The target is a helix-turn-helix transcriptional regulator from Hyphomicrobiales, possibly a single domain of it.

Target sequence: MYSHPQQGVPADEVLRLRQAAGAYIRKYREALGLSQRALAKEIGIEHYTFVSQIESGRGRVPPAQMVDWARALQIPQRTFAIQMMRFYDPLTFNMIFTEESAQLFADDRDQGDRSKVSDLEARLAKLESLVANR

Starting nanobody, numbered sequentially along the chain: QVQLVESGGGLVQAGGSLRLSCAASGFLVSNAVMRWYRQAPGKEREWVAAIGRIDGKTYYADSVKGRFTISRDNAKNTVYLQMNSLKPEDTAVYYCNVAIFPLADYMDEYWGQGTQVTVSA

Predicted complex (target, then binder):
């Protein structure tokens, strides 16, 4: 049995993507002021060294834990899942999302509440930010 | 367009209290991780507190735990930092910050202009 959502990706690219996933997670953990031990406790992981392994790119977030990781990191569940797919399964991600469609999904989904006038203003500001900052 | 405007800073004696406000436009504070940072003269900007989007959970630096409280008012789209038992070491420019979570490798961070807090002995 092989674990191969990364099959068809060069080994150095797999490592780079695992390290990028780890950096993404570390960035959001640090944005909350959480230590790796505190994050492990929030997720319900007994051994915090698992967090360290994932952040360094030596492991990956198990699919069964994705919801708990997203919750503990305060990241929208759908956003987290898509980002983890981009890092862990880039071939599938590229079949589902182009860079343009990925940006549109992020804008639409990150609003959460699209029925309010302020929600519409937030969406406009997000689109303007993407144009201005890229 | 995302904008953050801090207010409520000022001069206060040690042991006093102050409440900072961060009025946000261009996004809903309920959909973002909102943070406070501070920067004392000649020092690096340091993280102070955060409020999460899910359940409104709050997070604090050890130096302010038990003295500072972050909160939000979704109807006013505003985040607050209640600062009690202020010490001269709390003297700094306080910045409101938001981290918005796009799908690309690119995280948008936006900063306010800052509000000065001065705590006299």
């Amino acid at each position: 049995m092989y674990s191969h959502p990364q099959q068809g990706v060069p080994a150095d690219e797999v490592l780079r993507l695992r390290q990028a996933a780890g950096a993404y997670i570390r960035k959001y953990r640090e944005a909350l002021g959480l230590s790796q031990r505190a994050l492990a406790k929030e997720i319900g992981i007994e051994h915090y060294t698992f967090v360290s392994q994932i952040e360094s790119g030596r492991g990956r977030v198990p699919p069964a834990q994705m919801v708990d990781w997203a919750r503990a990191l305060q990241i929208p569940q759908r956003t987290f899942a898509i980002q983890m797919m981009r890092f862990y399964d880039p071939l599938t991600f590229n079949m589902i999302f182009t860079e343009e469609s990925a940006q549109l999904f992020a804008d639409d989904r990150d609003q959460g509440d699209r029925s309010k006038v302020s929600d519409l203003e937030a969406r406009l500001a997000k689109l303007e930010s993407l144009v201005a900052n890229r | 367009q995302v904008q953050l405007v801090e207010s409520g800073g000022g001069l206060v004696q040690a042991g006093g209290s102050l409440r900072l406000s961060c009025a946000a436009s261009g996004f809903l504070v309920s959909n973002a991780v909102m943070r406070w940072y501070r920067q004392a003269p000649g020092k690096e900007r340091e993280w102070v507190a955060a409020i999460g989007r899910i359940d409104g959970k709050t997070y604090y630096a050890d130096s302010v735990k038990g003295r500072f409280t972050i909160s939000r008012d979704n109807a006013k789209n505003t985040v607050y930092l209640q600062m009690n038992s202020l010490k001269p070491e709390d003297t700094a420019v306080y910045y409101c910050n938001v981290a918005i979570f796009p799908l690309a490798d690119y995280m948008d961070e936006y900063w306010g202009q800052g509000t000065q807090v001065t705590v006299s002995a």

All structures and binding changes here are computational predictions, not measurements.

Introduced into the starting nanobody, proline in place of Val33 produces no net change in predicted binding. This CDR1 valine rests against the target's Leu32, whereas proline only grazes target Gln74. The pose shifts: binder Leu103 loses its backbone hydrogen bond to target Gln83, while binder Trp47 bonds to the backbone of target Ala31 and binder Glu109 pairs with target Lys27. These changes may cancel, and the starting nanobody remains the working design.

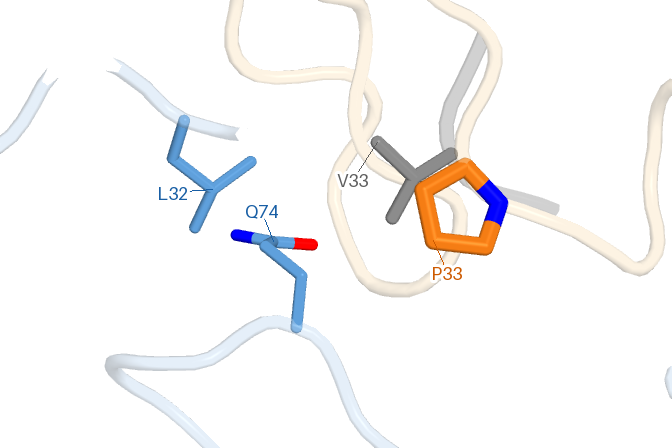
Proline in place of Val33 near target Leu32 and Gln74, with the old side chain gray, the new one orange and target residues blue. Throughout, dashed lines are the polar contacts of just the one model drawn; the description keeps to bonds found in a majority of the models.

With serine in place of Gly52, affinity is estimated to be lower than the working design's. This CDR2 glycine sits at the edge of the target's Gln74, and the variant has no reliable pose. The site may lack room for a side chain, or need a backbone shape that favors glycine. Gly52 stays.

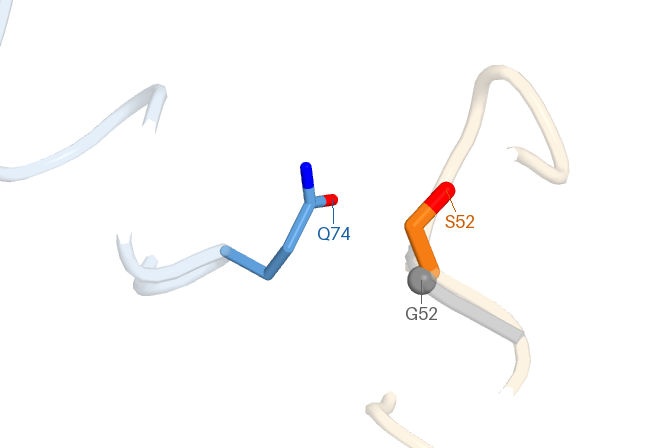
Serine in place of Gly52, beside target Gln74.

Proline in place of Ile54 is judged inconsequential for predicted binding and is not kept. In CDR2, isoleucine lies against the target's Gln74 and makes a backbone hydrogen bond to it, while proline hardly reaches it. As the pose moves, binder Met107 leaves target Lys27 and Tyr28, but binder Leu103 gains a backbone bond to target Gln103, perhaps compensating.

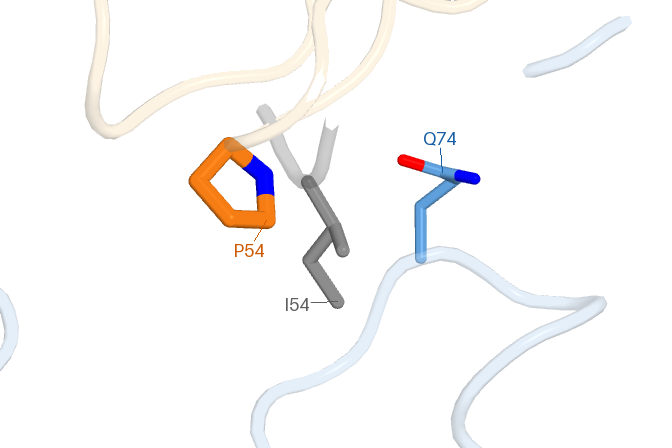
Proline in place of Ile54 near target Gln74, with the old binder laid onto the new pose.

Together, histidine in place of Gly52 and isoleucine in place of Leu103 decrease predicted affinity. In CDR3, Leu103 nestles among target helix residues including Ile82, Ala102 and Ala106. Isoleucine branches closer to the backbone and might fit differently, but without a dependable pose the edits cannot be told apart. Both are dropped.

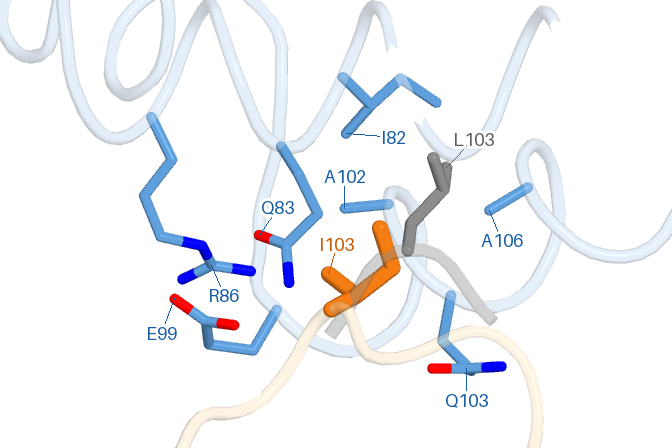
Isoleucine in place of Leu103, among target Ile82, Gln83, Ala102 and Ala106.

Histidine in place of Pro102 produces a large gain in predicted binding. The CDR3 proline only brushes the target's Thr79 and Gln83, and histidine just as lightly brushes target Tyr28 and Gln103. The pose shifts, bringing binder Asn31 against target Arg109. These contacts hardly explain so large an effect; removing proline's rigid ring may let the loop settle better. This becomes the working design.

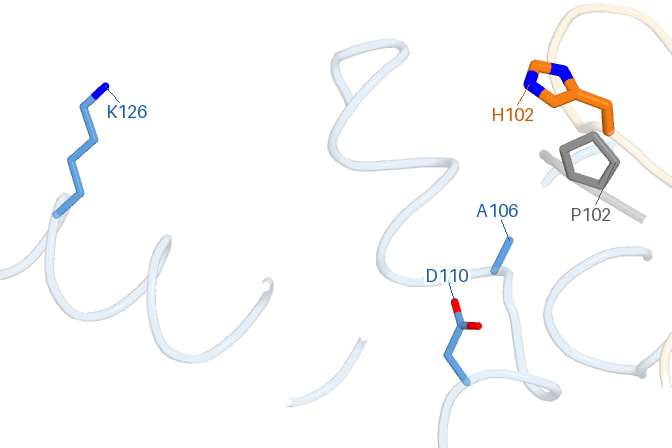
Histidine in place of Pro102, with target Ala106, Asp110 and Lys126.

For tryptophan in place of Val33 with tyrosine in place of Met107, estimated affinity is far below the working design's. Val33 meets the target's Leu32, and Met107 in CDR3 meets target Lys27. Either bulky ring could crowd its site, though no trustworthy pose emerges to show it. Neither is kept.

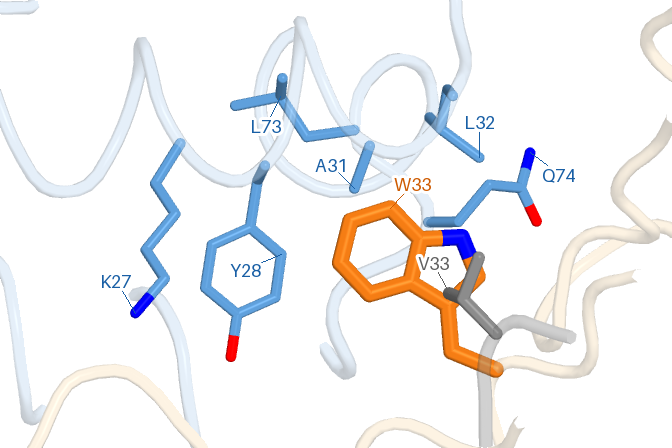
Tryptophan in place of Val33, near target Tyr28, Ala31, Leu32 and Gln74.

Histidine in place of Tyr59 is predicted to be highly detrimental and is discarded. This CDR2 tyrosine covers the target's Leu32 and Leu34, where a helix gives way to a loop. The variant cannot be placed reliably, but a smaller, more polar ring plausibly covers those leucines less well.

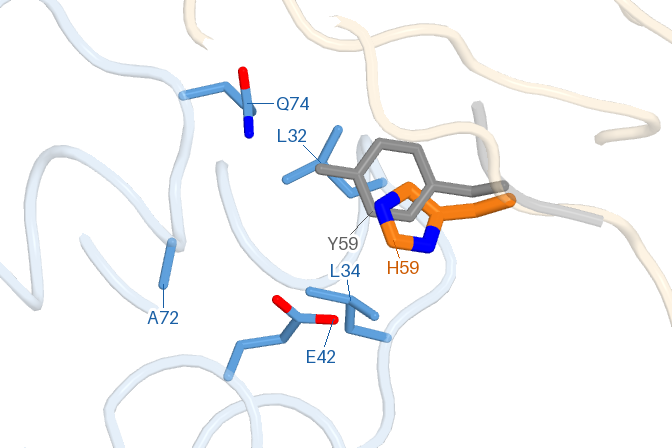
Histidine in place of Tyr59, near target Leu32 and Leu34.

Combining tyrosine in place of Gly52 with isoleucine in place of Tyr59 sharply decreases predicted affinity. The pair adds bulk beside the target's Gln74 and removes the ring from target Leu32 and Leu34. The pose is uncertain and either edit could be responsible, so both are left behind.

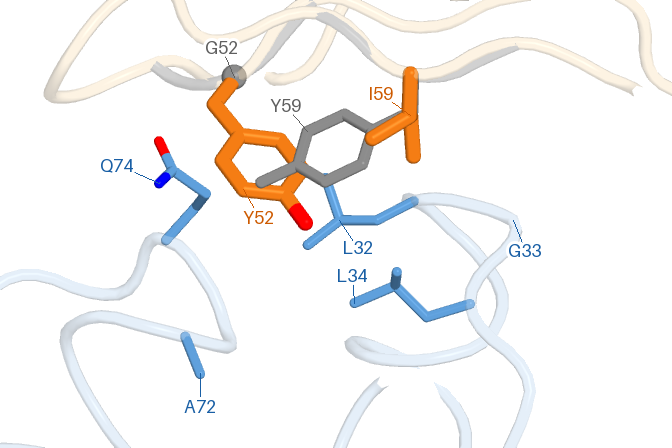
Isoleucine in place of Tyr59 and tyrosine in place of Gly52, laid onto the earlier pose near target Leu32, Leu34 and Gln74.

Phenylalanine in place of Leu103 produces a gain in predicted binding. Leucine contacts the target's Ile82, Gln83, Ala102 and Gln103; phenylalanine keeps these and also reaches target Arg86 and Ala106. The backbone bond to Gln83 persists, while that to Gln103 gives way to one with Arg86. Binder Arg53 also gains a salt bridge to target Asp108. The broader ring probably fills this space between helices more completely, and it joins the working design.

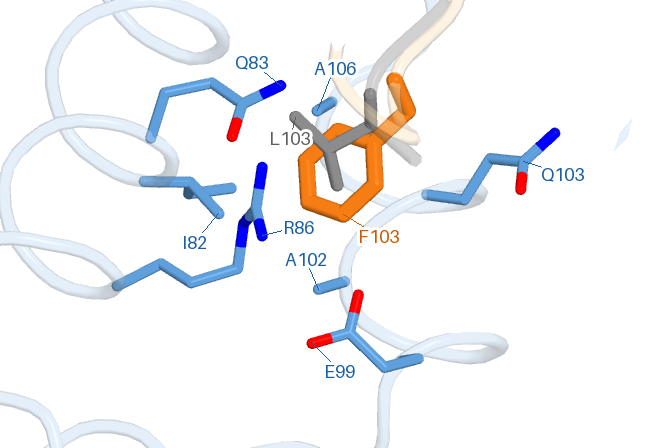
Phenylalanine in place of Leu103, among target Ile82, Gln83, Arg86, Ala102, Gln103 and Ala106.

With tyrosine in place of Arg53, estimated affinity stays close to the working design's. This CDR2 position loses its salt bridge to the target's Asp108, and tyrosine merely skims target Gln74 and Pro76. The charge pair appears to contribute little. The edit is not adopted.

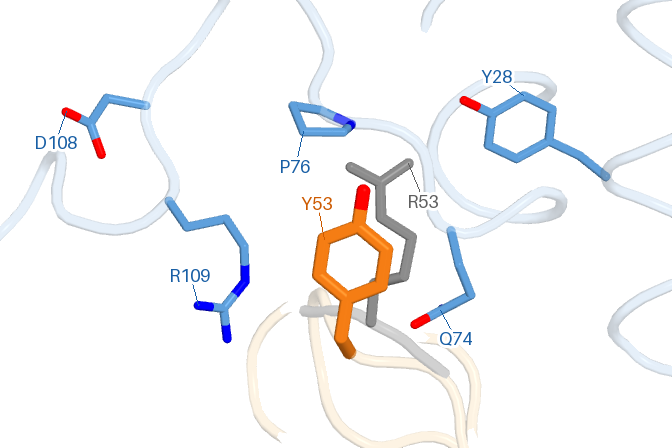
Tyrosine in place of Arg53, near target Gln74, Pro76 and Asp108.

Methionine in place of Tyr59 is strongly detrimental to modelled binding and is rejected. Methionine still touches the target's Leu32 and Leu34, though the pose shifts and binder Arg53 settles against target Pro76. The contacts alone do not explain the loss. Tyrosine's flat, rigid ring may brace the interface in a way a flexible chain cannot.

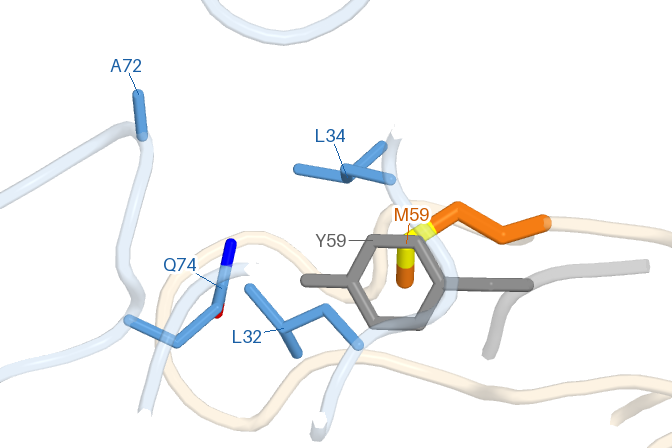
Methionine in place of Tyr59, beside target Leu32 and Leu34.

Isoleucine in place of Val33, paired with leucine in place of Ile54, leaves predicted affinity essentially unaltered. Ile33 keeps the target's Leu32 and adds target Ala31. Leu54 keeps target Ile75 and Pro76, adding packing and a backbone bond at target Gln74. Extra contacts evidently need not improve a design, and the pair is not carried forward.

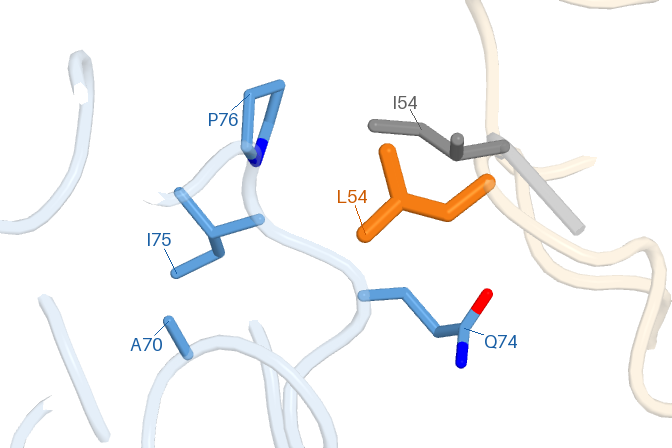
Leucine in place of Ile54, beside target Gln74, Ile75 and Pro76.

Introduced together, proline in place of Arg53 and glycine in place of Asp105 produce a gain in predicted binding. Pro53 trades the salt bridge with target Asp108 for packing against target Gln74. In CDR3, Gly105 keeps a backbone bond to target Lys27 but gives up aspartate's salt bridge to it and its contact with target Tyr24. Binder Phe103 also stops packing against target Arg86. Since contacts are mostly lost, better loop geometry may be the reason, though neither edit can be credited alone. Both enter the working design.

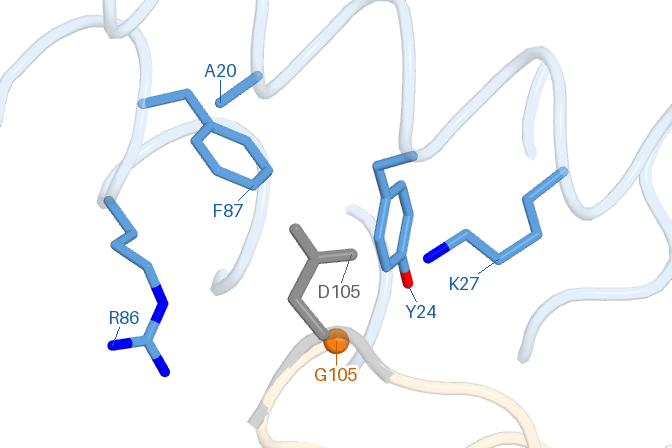
Glycine in place of Asp105, near target Tyr24, Lys27 and Arg86.

For threonine in place of Tyr106, estimated affinity is about that of the working design. Both residues only graze the target's Lys27, so this CDR3 ring seems to do little at the interface. Tyr106 stays.

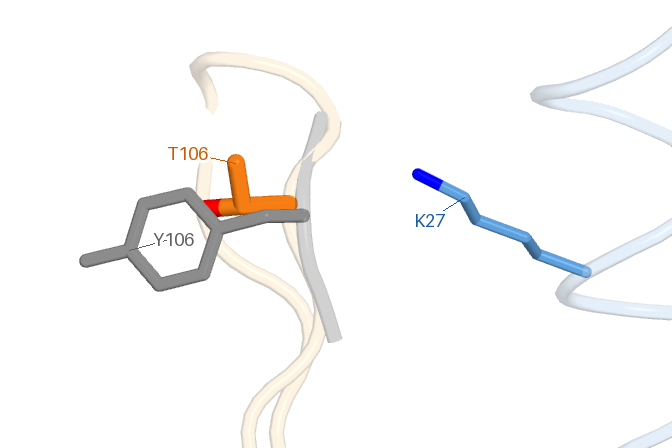
Threonine in place of Tyr106, near target Lys27.

Glycine in place of Ala104 is likewise predicted to be inconsequential and is not kept. In CDR3, faint contact with the target's Glu99 becomes faint contact with target Gln83, suggesting that the methyl group has little to grip.

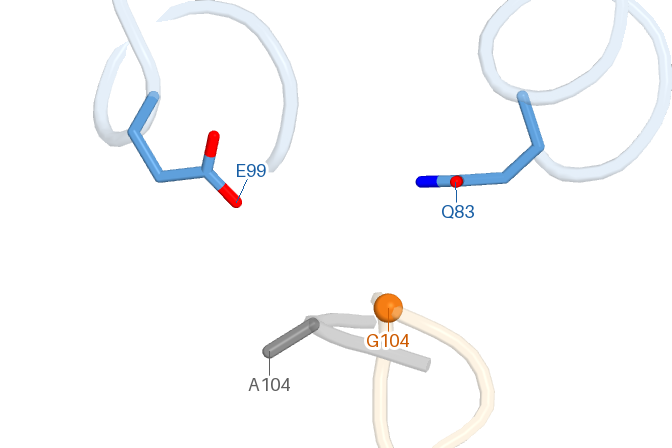
Glycine in place of Ala104, near target Gln83 and Glu99.

Arginine in place of Tyr59 greatly decreases predicted affinity. It keeps the target's Leu34 and forms a salt bridge with target Glu42, but lets go of target Leu32. The pose shifts, and binder Phe103 loses its packing on target Ala102, Gln103 and Ala106. The new charge pair apparently cannot replace the ring's support, so Tyr59 remains.

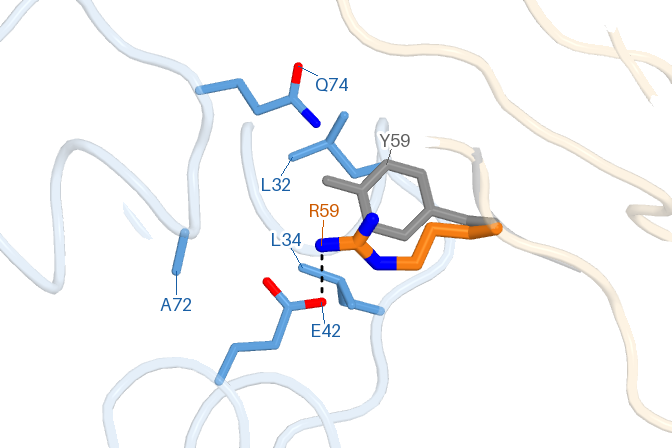
Arginine in place of Tyr59 near target Leu32, Leu34 and Glu42, with the old binder laid onto the new pose.

Phenylalanine in place of Gly52, together with tyrosine in place of Lys57, produces a large loss in predicted binding. Gly52 lies close to the target's Leu32 and Gln74, while Lys57 in CDR2 forms a salt bridge with target Glu42. Crowding, the lost charge or both could be responsible, but there is no reliable pose to inspect. Both edits are dropped.

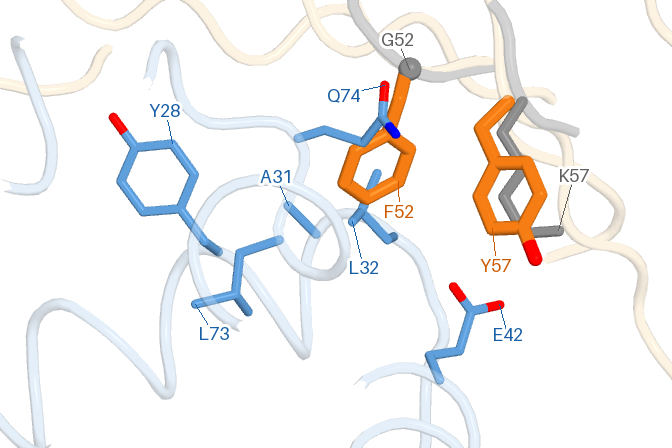
Phenylalanine in place of Gly52 and tyrosine in place of Lys57, laid onto the earlier pose near target Leu32, Glu42 and Gln74.

With aspartate in place of Tyr59, estimated affinity is far lower than the working design's, and the edit is discarded. No dependable pose results. A short, charged side chain is presumably a poor substitute for a ring against the target's Leu32 and Leu34.

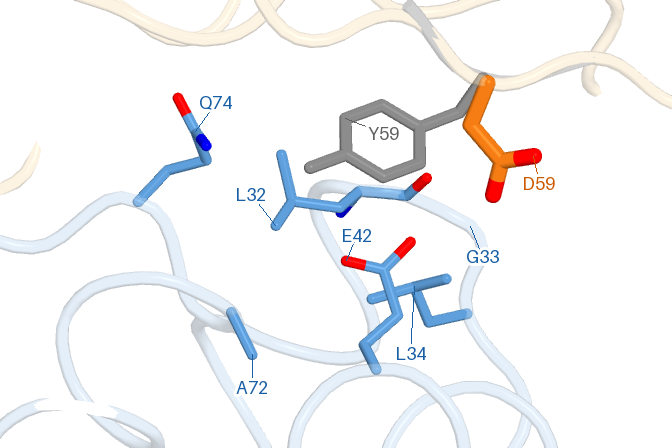
Aspartate in place of Tyr59, laid onto the earlier pose near target Leu32, Leu34 and Glu42.

The best design overall carries Pro53, His102, Phe103 and Gly105. It is predicted to bind far better than the starting nanobody, with a confidently modelled interface.

Final sequence: QVQLVESGGGLVQAGGSLRLSCAASGFLVSNAVMRWYRQAPGKEREWVAAIGPIDGKTYYADSVKGRFTISRDNAKNTVYLQMNSLKPEDTAVYYCNVAIFHFAGYMDEYWGQGTQVTVSA

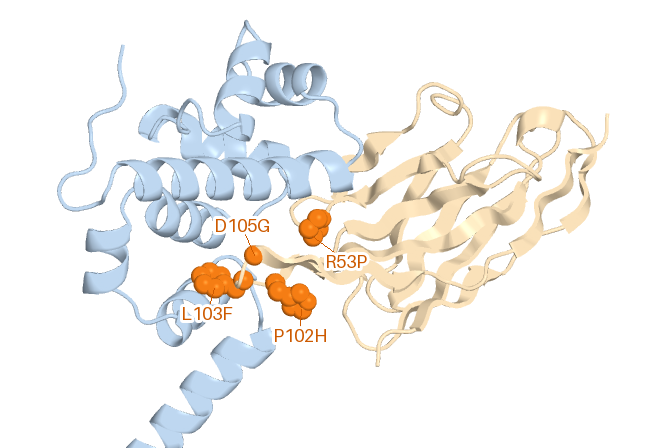
The final complex, with the target pale blue, the binder pale orange and side chains that differ from the start as orange spheres.

Against this target, the predictions favor well-shaped aromatic packing. Binder position 59 wants tyrosine over target Leu32 and Leu34, with binder Val33 and Ala50 also meeting Leu32. Position 103 prefers phenylalanine to leucine among target Ile82, Gln83, Ala102 and Ala106, and binder Phe101 covers target Lys27, Tyr28 and Ala31. Binder Pro53, Ile54 and Asp55 engage the loop at target Gln74 through packing and hydrogen bonds, while binder Lys57 pairs with target Glu42.

Loop shape also seems to matter: the predictions favor histidine over proline at binder position 102, and Pro53 together with Gly105, even at the cost of salt bridges. Binder positions 104 and 106 appear tolerant. The edits to avoid are replacing Tyr59, since every substitute tried fares far worse, and adding a side chain at Gly52, since every variant with one is predicted to bind more weakly, although only serine is tested alone.